Researcher: The target is single-stranded DNA-binding protein from Alphaproteobacteria.

Target sequence: MQNIAEFRIIGRVGSVDTTDKVTHVSVAANYNRKDGDEWKTDTHWNRVTFFRQLAERAADLGKGDLVHITGRVRQNSYESNGETRYSVDLIAEGLGILTRGGAD

Starting minibinder: SNLADRLLAFLNAPLRFVDGIIQVYIDRLLEMLQEAQDSDADDAQARTDRITGGITILDEIRYGFEQFIKRQKRRVRRFFGLN

A model of the two together, with the target as the first chain:
């Protein structure tokens, strides 16, 4: 059996950046937490990478769209200033638009 | 052919109908999700998880049906020699 590393996001689109058939989308995920006697909202931004056919669908996303994204979690590495750096990639395998953003 | 065009158009009706019905339910679940996320009840997180699960299931069902209809349209076009 293969090991499993997957993710699921329901959140609003922040930015969409398409470069050479790869689309990167930032997705905001908000959650409420209680801090003392008051409620606070934390916003977490997740950068999701779309390839191939999904990249074309993702390029049509707009800021404020509410989306449902599924995919796999992957480690990436790159060189910066002569040092190897590591990051976590979210690679999309599914995309649904739940609600389009309002007319802006 | 007139028959092929009518069959393709006929397939759009159930597609539009199912997409619309599922969107109504998704919209209602999104409202309920907001209410659960705004709640300070002890079970608010459990309700959020259940509602989120419902939204994802409906979205996946809608996508599956859309793909099923696309496949039927392709079969109609192929049977009548259309591209």
């Amino acid at each position: 059996m293969q090991n499993i590393a997957e993710f699921r996001i329901i959140g609003r689109v922040g930015s969409v950046d398409t470069t050479d058939k790869v689309t990167h989308v930032s997705v905001a995920a908000n959650y409420n937490r209680k801090d003392g006697d008051e409620w606070k909202t934390d916003t977490h931004w997740n950068r999701v990478t779309f390839f191939r056919q999904l990249a074309e669908r993702a390029a049509d996303l707009g800021k404020g769209d509410l989306v449902h994204i599924t995919g796999r979690v992957r480690q990436n590495s790159y060189e910066s200033n002569g040092e190897t750096r590591y990051s976590v990639d979210l690679i999309a395998e599914g995309l649904g638009i739940l609600t389009r953003g309002g007319a802006d | 052919s007139n028959l092929a065009d009518r069959l393709l158009a006929f397939l759009n009706a159930p597609l539009r109908f199912v997409d619309g019905i599922i969107q109504v339910y998704i919209d209602r679940l999104l409202e309920m999700l907001q209410e659960a996320q705004d709640s300070d009840a002890d079970d608010a997180q459990a309700r959020t998880d259940r509602i989120t699960g419902g939204i994802t299931i409906l979205d996946e069902i809608r996508y599956g049906f859309e793909q099923f209809i696309k496949r039927q349209k392709r079969r109609v076009r192929r049977f009548f020699g259309l591209n």

Modeller: All structures and binding outcomes here are computed, and none has been checked by experiment.

Researcher: The first trial is I55F, in binder helix 2, where isoleucine rests against target Ile10 and Leu98. What happens?

Modeller: Predicted affinity increases, and I55F is carried forward. In a shifted pose, Phe55 keeps those partners and adds target His68, while binder Asp59 trades a hydrogen bond to His68 for a salt bridge with target Arg57. The ring probably covers this strand surface more fully.

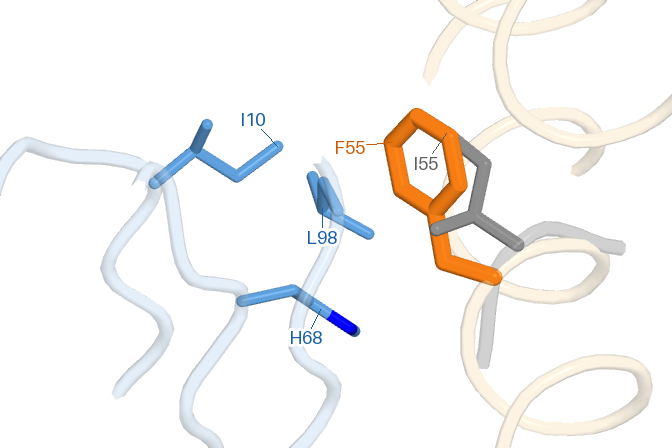
I55F beside target Ile10, His68 and Leu98, with the old side chain gray (overlaid on the new pose), the new one orange and target residues blue. Here and below, any dashes link polar atoms that lie close in one sampled model; the discussion ignores those that don't recur across predictions.

Researcher: What about D49W with R62F? Binder Asp49 grazes target Arg8, and Arg62 hydrogen-bonds to the backbone of target Ile97.

Modeller: The pair is expected to hurt greatly, and no reliable binding arrangement emerges. Losing arginine's hydrogen bond may contribute, but the replacements cannot be separated.

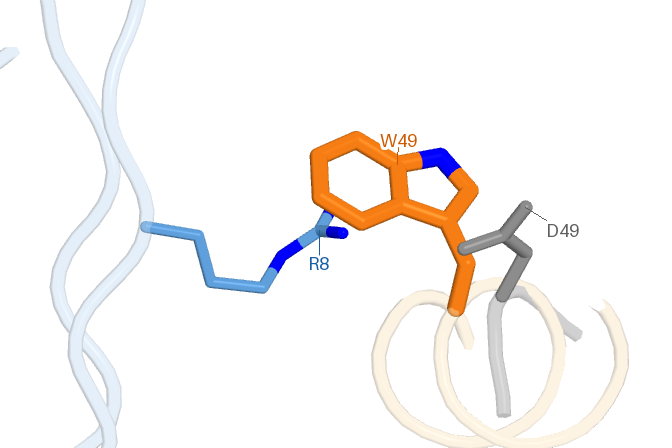
D49W near target Arg8, overlaid on the earlier pose.

Researcher: And F55L, replacing the ring that touches target Ile10, His68 and Leu98?

Modeller: The modelled interaction gets weaker. Leucine retains only Leu98, apparently lacking the breadth to span the patch.

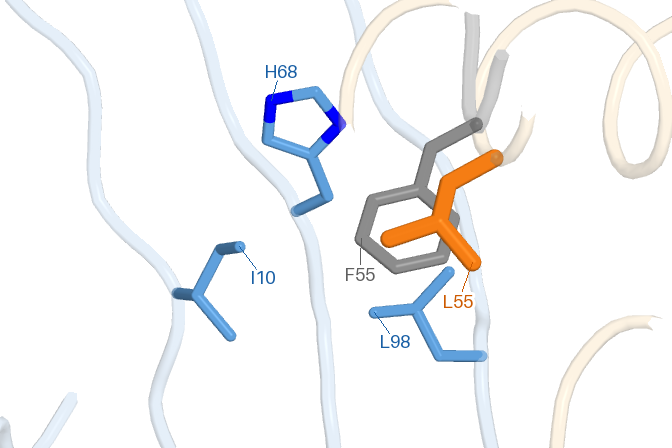
F55L beside target Ile10, His68 and Leu98.

Researcher: How does R62L fare, at the arginine bonded to target Ile97?

Modeller: Predicted affinity decreases sharply, leaving no trustworthy pose. Leucine's side chain cannot form hydrogen bonds or salt bridges, which this site seems to favor.

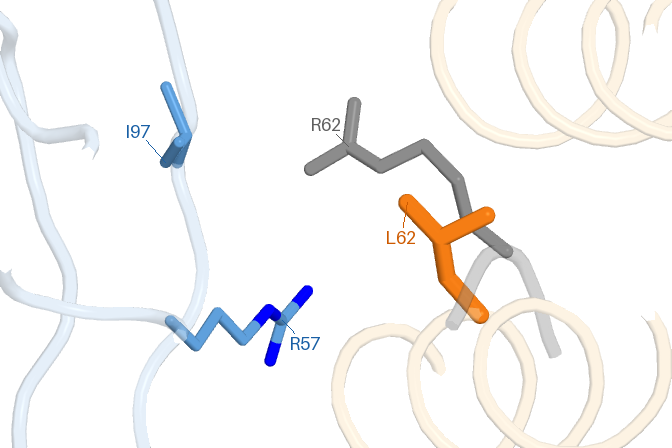
R62L near target Arg57 and Ile97.

Researcher: Next come L30W and Y63E. Binder Leu30, in helix 1, touches target Leu66, while Tyr63 lies against target Arg57.

Modeller: The predicted effect is strongly negative, and the binder cannot be placed reliably. Tryptophan might crowd the interface, or glutamate might substitute poorly for tyrosine's flat ring.

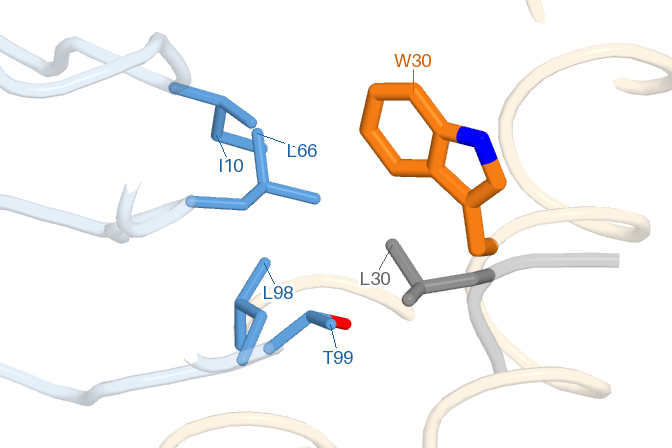
L30W with target Ile10, Leu66, Leu98 and Thr99.

Researcher: F55Y adds a hydroxyl to the ring facing target Ile10, His68 and Leu98. What follows?

Modeller: The modelled interaction gets much weaker, with no dependable pose. The hydroxyl may clash or become buried without a bonding partner.

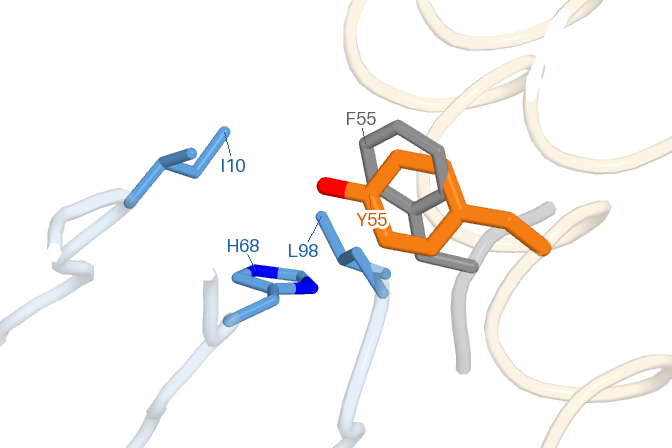
F55Y beside target Ile10, His68 and Leu98.

Researcher: What of D59G? The aspartate pairs with target Arg57 and sits against target Gly96.

Modeller: It is expected to hurt badly, and the binder's placement becomes uncertain. Glycine removes the side chain making those contacts and may also loosen helix 2.

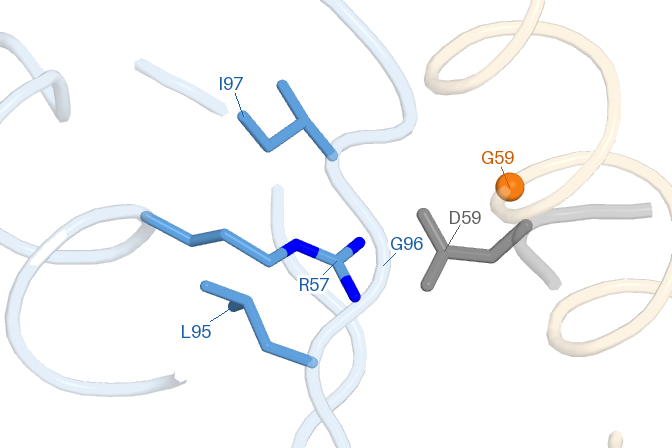
D59G with target Arg57, Leu95, Gly96 and Ile97.

Researcher: Take R62W with Y63N, where the old residues contact target Ile97 and Arg57, respectively.

Modeller: Predicted affinity decreases steeply, without a credible pose. That fits the other hydrophobic replacements at binder position 62, although losing the tyrosine could also matter.

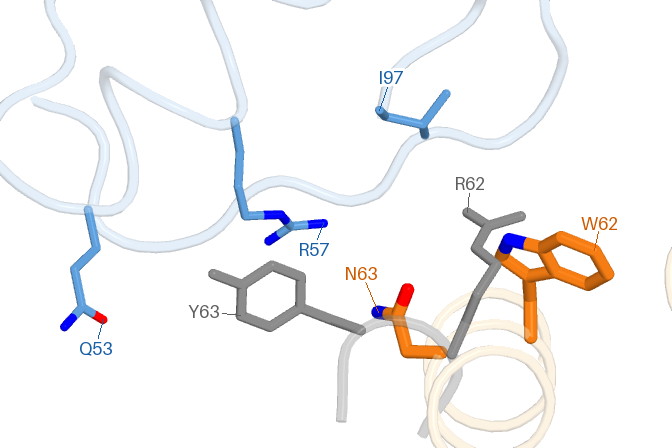
R62W and Y63N near target Gln53, Arg57 and Ile97.

Researcher: And I26M with D59N? Binder Ile26 touches target Leu98, while Asp59 meets target Arg57 and Gly96.

Modeller: The predicted effect is neutral, so the best design so far still carries only I55F. Methionine keeps Leu98. Asparagine keeps Gly96 and swaps the salt bridge for a hydrogen bond to target Ile97's backbone, suggesting that charge is dispensable here.

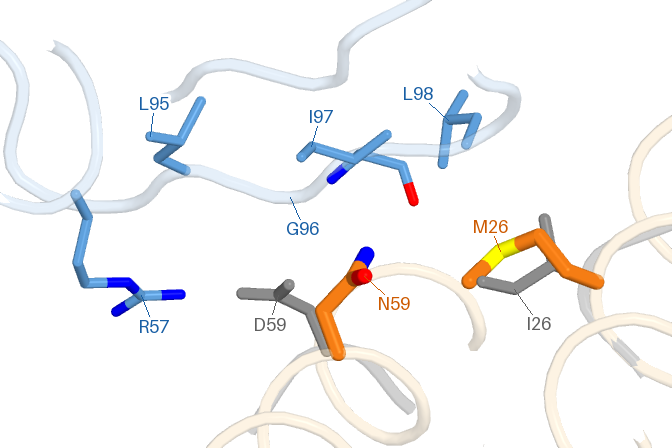
D59N and I26M with target Arg57, Leu95, Gly96, Ile97 and Leu98.

Researcher: Now T48I with R62E. Binder Thr48 has no lasting target contact, and Arg62 bonds to target Ile97.

Modeller: The modelled interaction gets stronger, and both are kept. Ile48 also lacks a steady partner, but Glu62 forms a salt bridge with target Arg57. Binder Asp59 switches from Arg57 to target His68, and binder Thr52 and Thr56 gain hydrogen bonds to target Arg8. This rearranged polar network may explain the gain, though neither replacement is isolated.

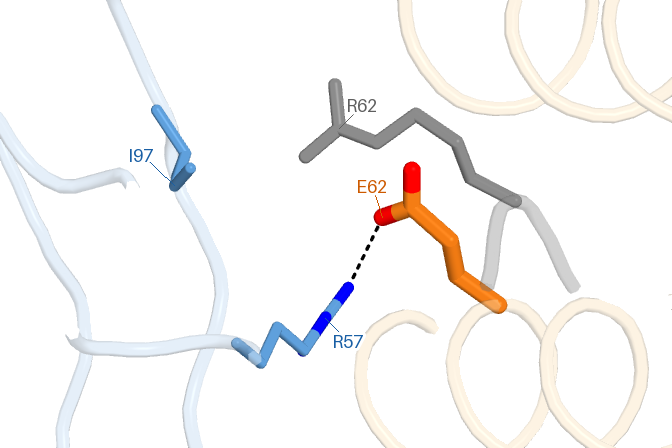
R62E near target Arg57 and Ile97.

Researcher: Binder Asp59 now bonds to target His68 and touches Leu95. What does D59F do?

Modeller: Predicted affinity decreases. The ring meets target His68, Gly96 and Leu98, but that packing apparently fails to offset the added bulk or lost hydrogen bond.

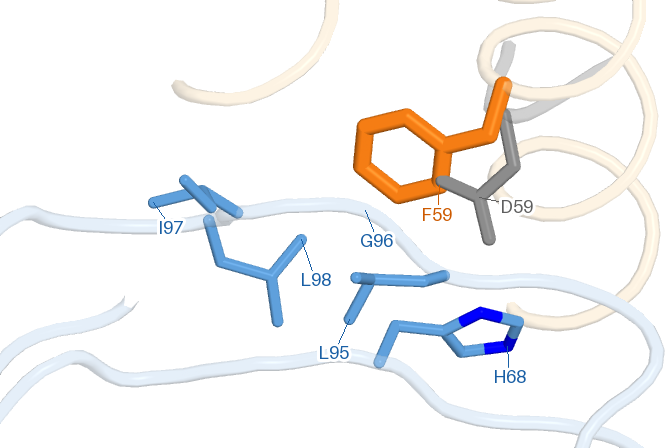
D59F with target His68, Leu95, Gly96, Ile97 and Leu98.

Researcher: And D59G in this background, removing the same side chain from target His68 and Leu95?

Modeller: The predicted effect is negative, though less severe than before. Glycine's backbone hydrogen-bonds to target Arg57, and binder Asp49 gains a salt bridge with target Arg8, perhaps cushioning the loss.

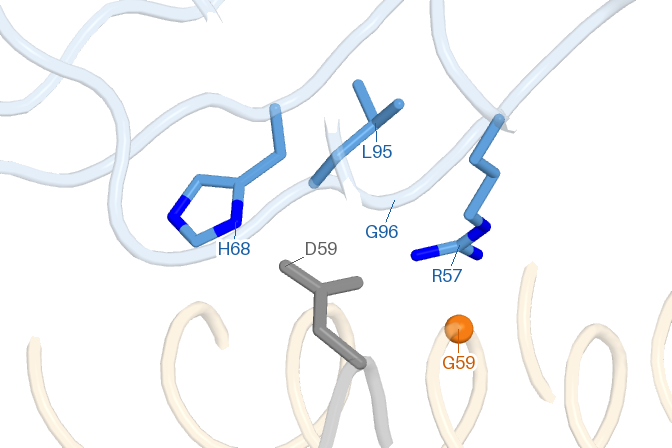
D59G with target Arg57, His68, Leu95 and Gly96.

Researcher: What about I26K with E66Q? Binder Ile26 lies against target Leu98, and Glu66 forms a salt bridge with target Arg57.

Modeller: Together they are expected to hurt severely, and no convincing pose remains. Lysine puts charge at a hydrophobic contact while glutamine removes it from an ion pair, so either could be responsible.

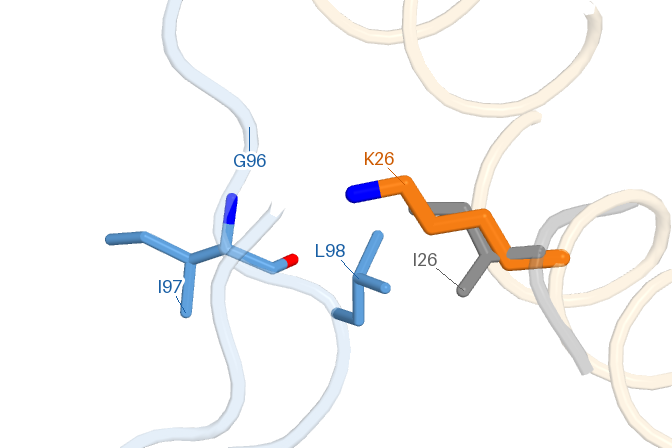
I26K near target Gly96, Ile97 and Leu98, overlaid on the earlier pose.

Researcher: Next is D19S with D59T. Binder Asp19 has no steady partner, while Asp59 contacts target His68 and Leu95.

Modeller: The predicted effect is positive, making this the best design so far. Ser19 makes no lasting contact, and Thr59 settles against target Gly96. The pose shifts, and target Arg8 gains a salt bridge with binder Asp49 while losing hydrogen bonds to binder Thr56 and the Thr52 backbone. Compact threonine may suit the close approach to the strand, but serine could contribute too.

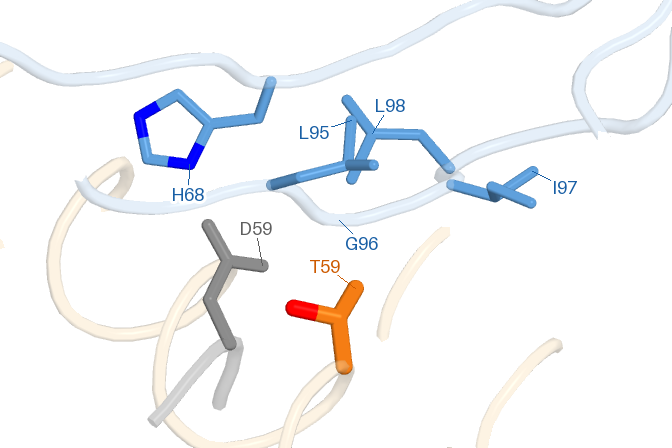
D59T with target His68, Leu95, Gly96, Ile97 and Leu98.

Researcher: In this pose, binder Glu62 has no persistent target contact. What happens with E62R?

Modeller: Predicted affinity increases, and arginine is kept. It again hydrogen-bonds to the backbone of target Ile97, which is presumably worth more than a glutamate that has lost its partner.

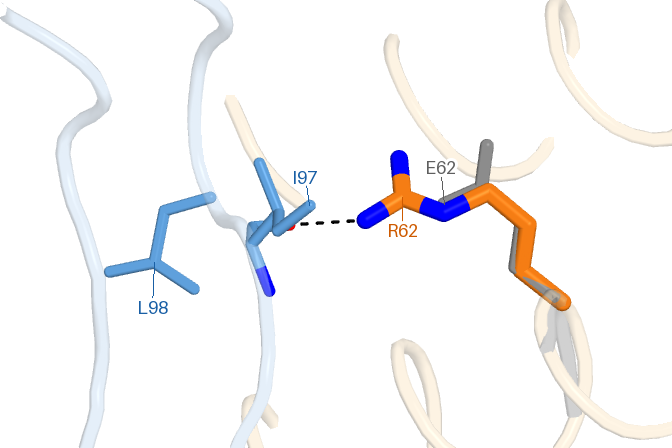
E62R near target Ile97 and Leu98.

Researcher: And T52E? The threonine touches and hydrogen-bonds to target Arg8.

Modeller: Predicted affinity is essentially unchanged, so threonine stays. Glutamate lies against target Arg8 and His68, making a salt bridge and a hydrogen bond, respectively. The contacts do not explain the lack of gain.

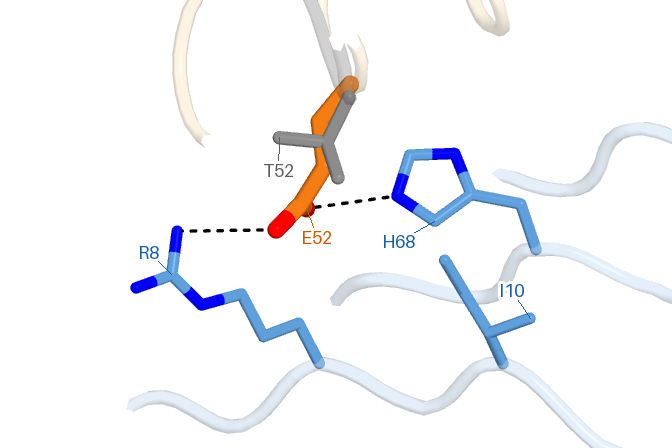
T52E beside target Arg8, Ile10 and His68.

Researcher: Consider T56Q with T59M. Binder Thr56 only brushes target His68, and Thr59 rests on target Gly96.

Modeller: The modelled interaction gets far weaker. Gln56 stays marginal, while Met59 spreads over target His68, Gly96, Ile97 and Leu98. Binder Phe55 loses His68, and binder Asp49 and Thr52 lose their bonds to target Arg8. Added bulk may be displacing useful contacts, though the blame cannot be divided.

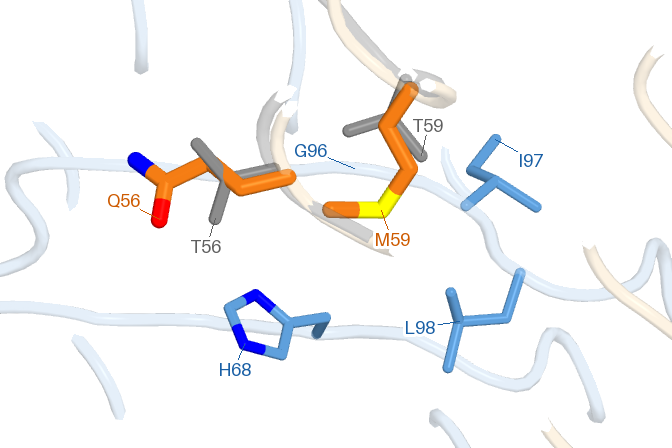
T59M and T56Q with target His68, Gly96, Ile97 and Leu98.

Researcher: What does D49P do, given the aspartate's salt bridge with target Arg8?

Modeller: The modelled interaction stays about level, and aspartate is retained. Proline makes no steady contact, and binder Thr52 also loses its hydrogen bond to Arg8. Those bonds may contribute little, perhaps because water competes for them.

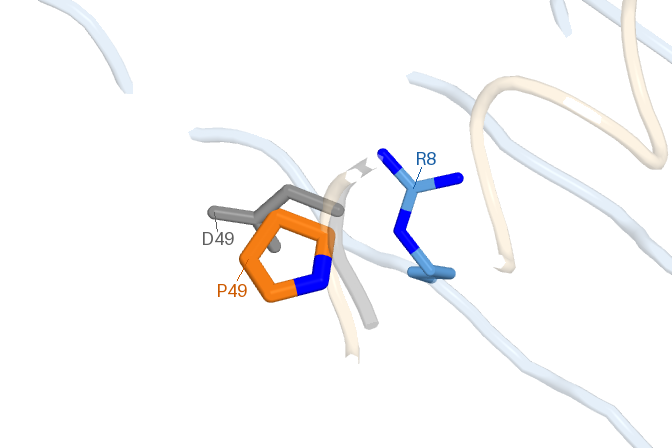
D49P near target Arg8.

Researcher: Which design is best overall?

Modeller: The one carrying D19S, T48I, I55F and D59T, with arginine at position 62. Its predicted affinity is far higher than the start's, and its interface is modelled with confidence.

Final sequence: SNLADRLLAFLNAPLRFVSGIIQVYIDRLLEMLQEAQDSDADDAQARIDRITGGFTILTEIRYGFEQFIKRQKRRVRRFFGLN

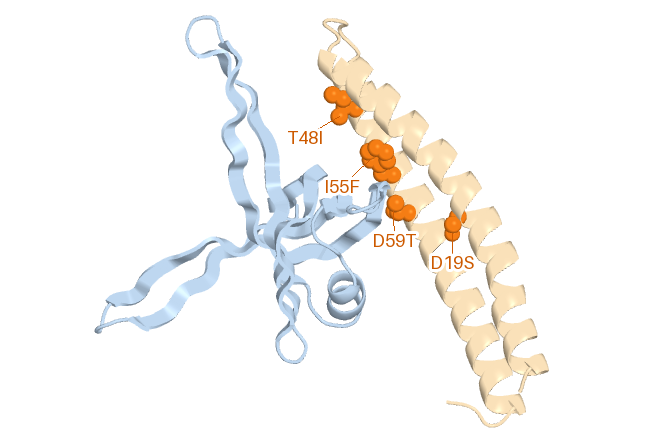
The final complex, with the target pale blue, the binder pale orange and side chains that differ from the start as orange spheres.

Researcher: What does this target want from a binder?

Modeller: The predictions favor hydrophobic cover for its strands: binder Phe55 across target Ile10, His68 and Leu98, with nonpolar side chains at binder positions 26 and 30 against target Leu98 and Leu66. They also favor hydrogen bonds to the target backbone, from binder Arg62 to Ile97 and from binder Gln23 to Leu98. Binder position 59 suits a compact polar residue beside target Gly96. Binder Glu60 and Tyr63 engage target Arg57, while the bonds to target Arg8 appear more negotiable.

The predictions disfavor leucine or tyrosine at binder position 55, hydrophobic residues at 62, and glycine or bulky side chains at 59. Lysine at 26, tryptophan at 30 and replacing Tyr63 also look risky, though that evidence comes only from paired replacements.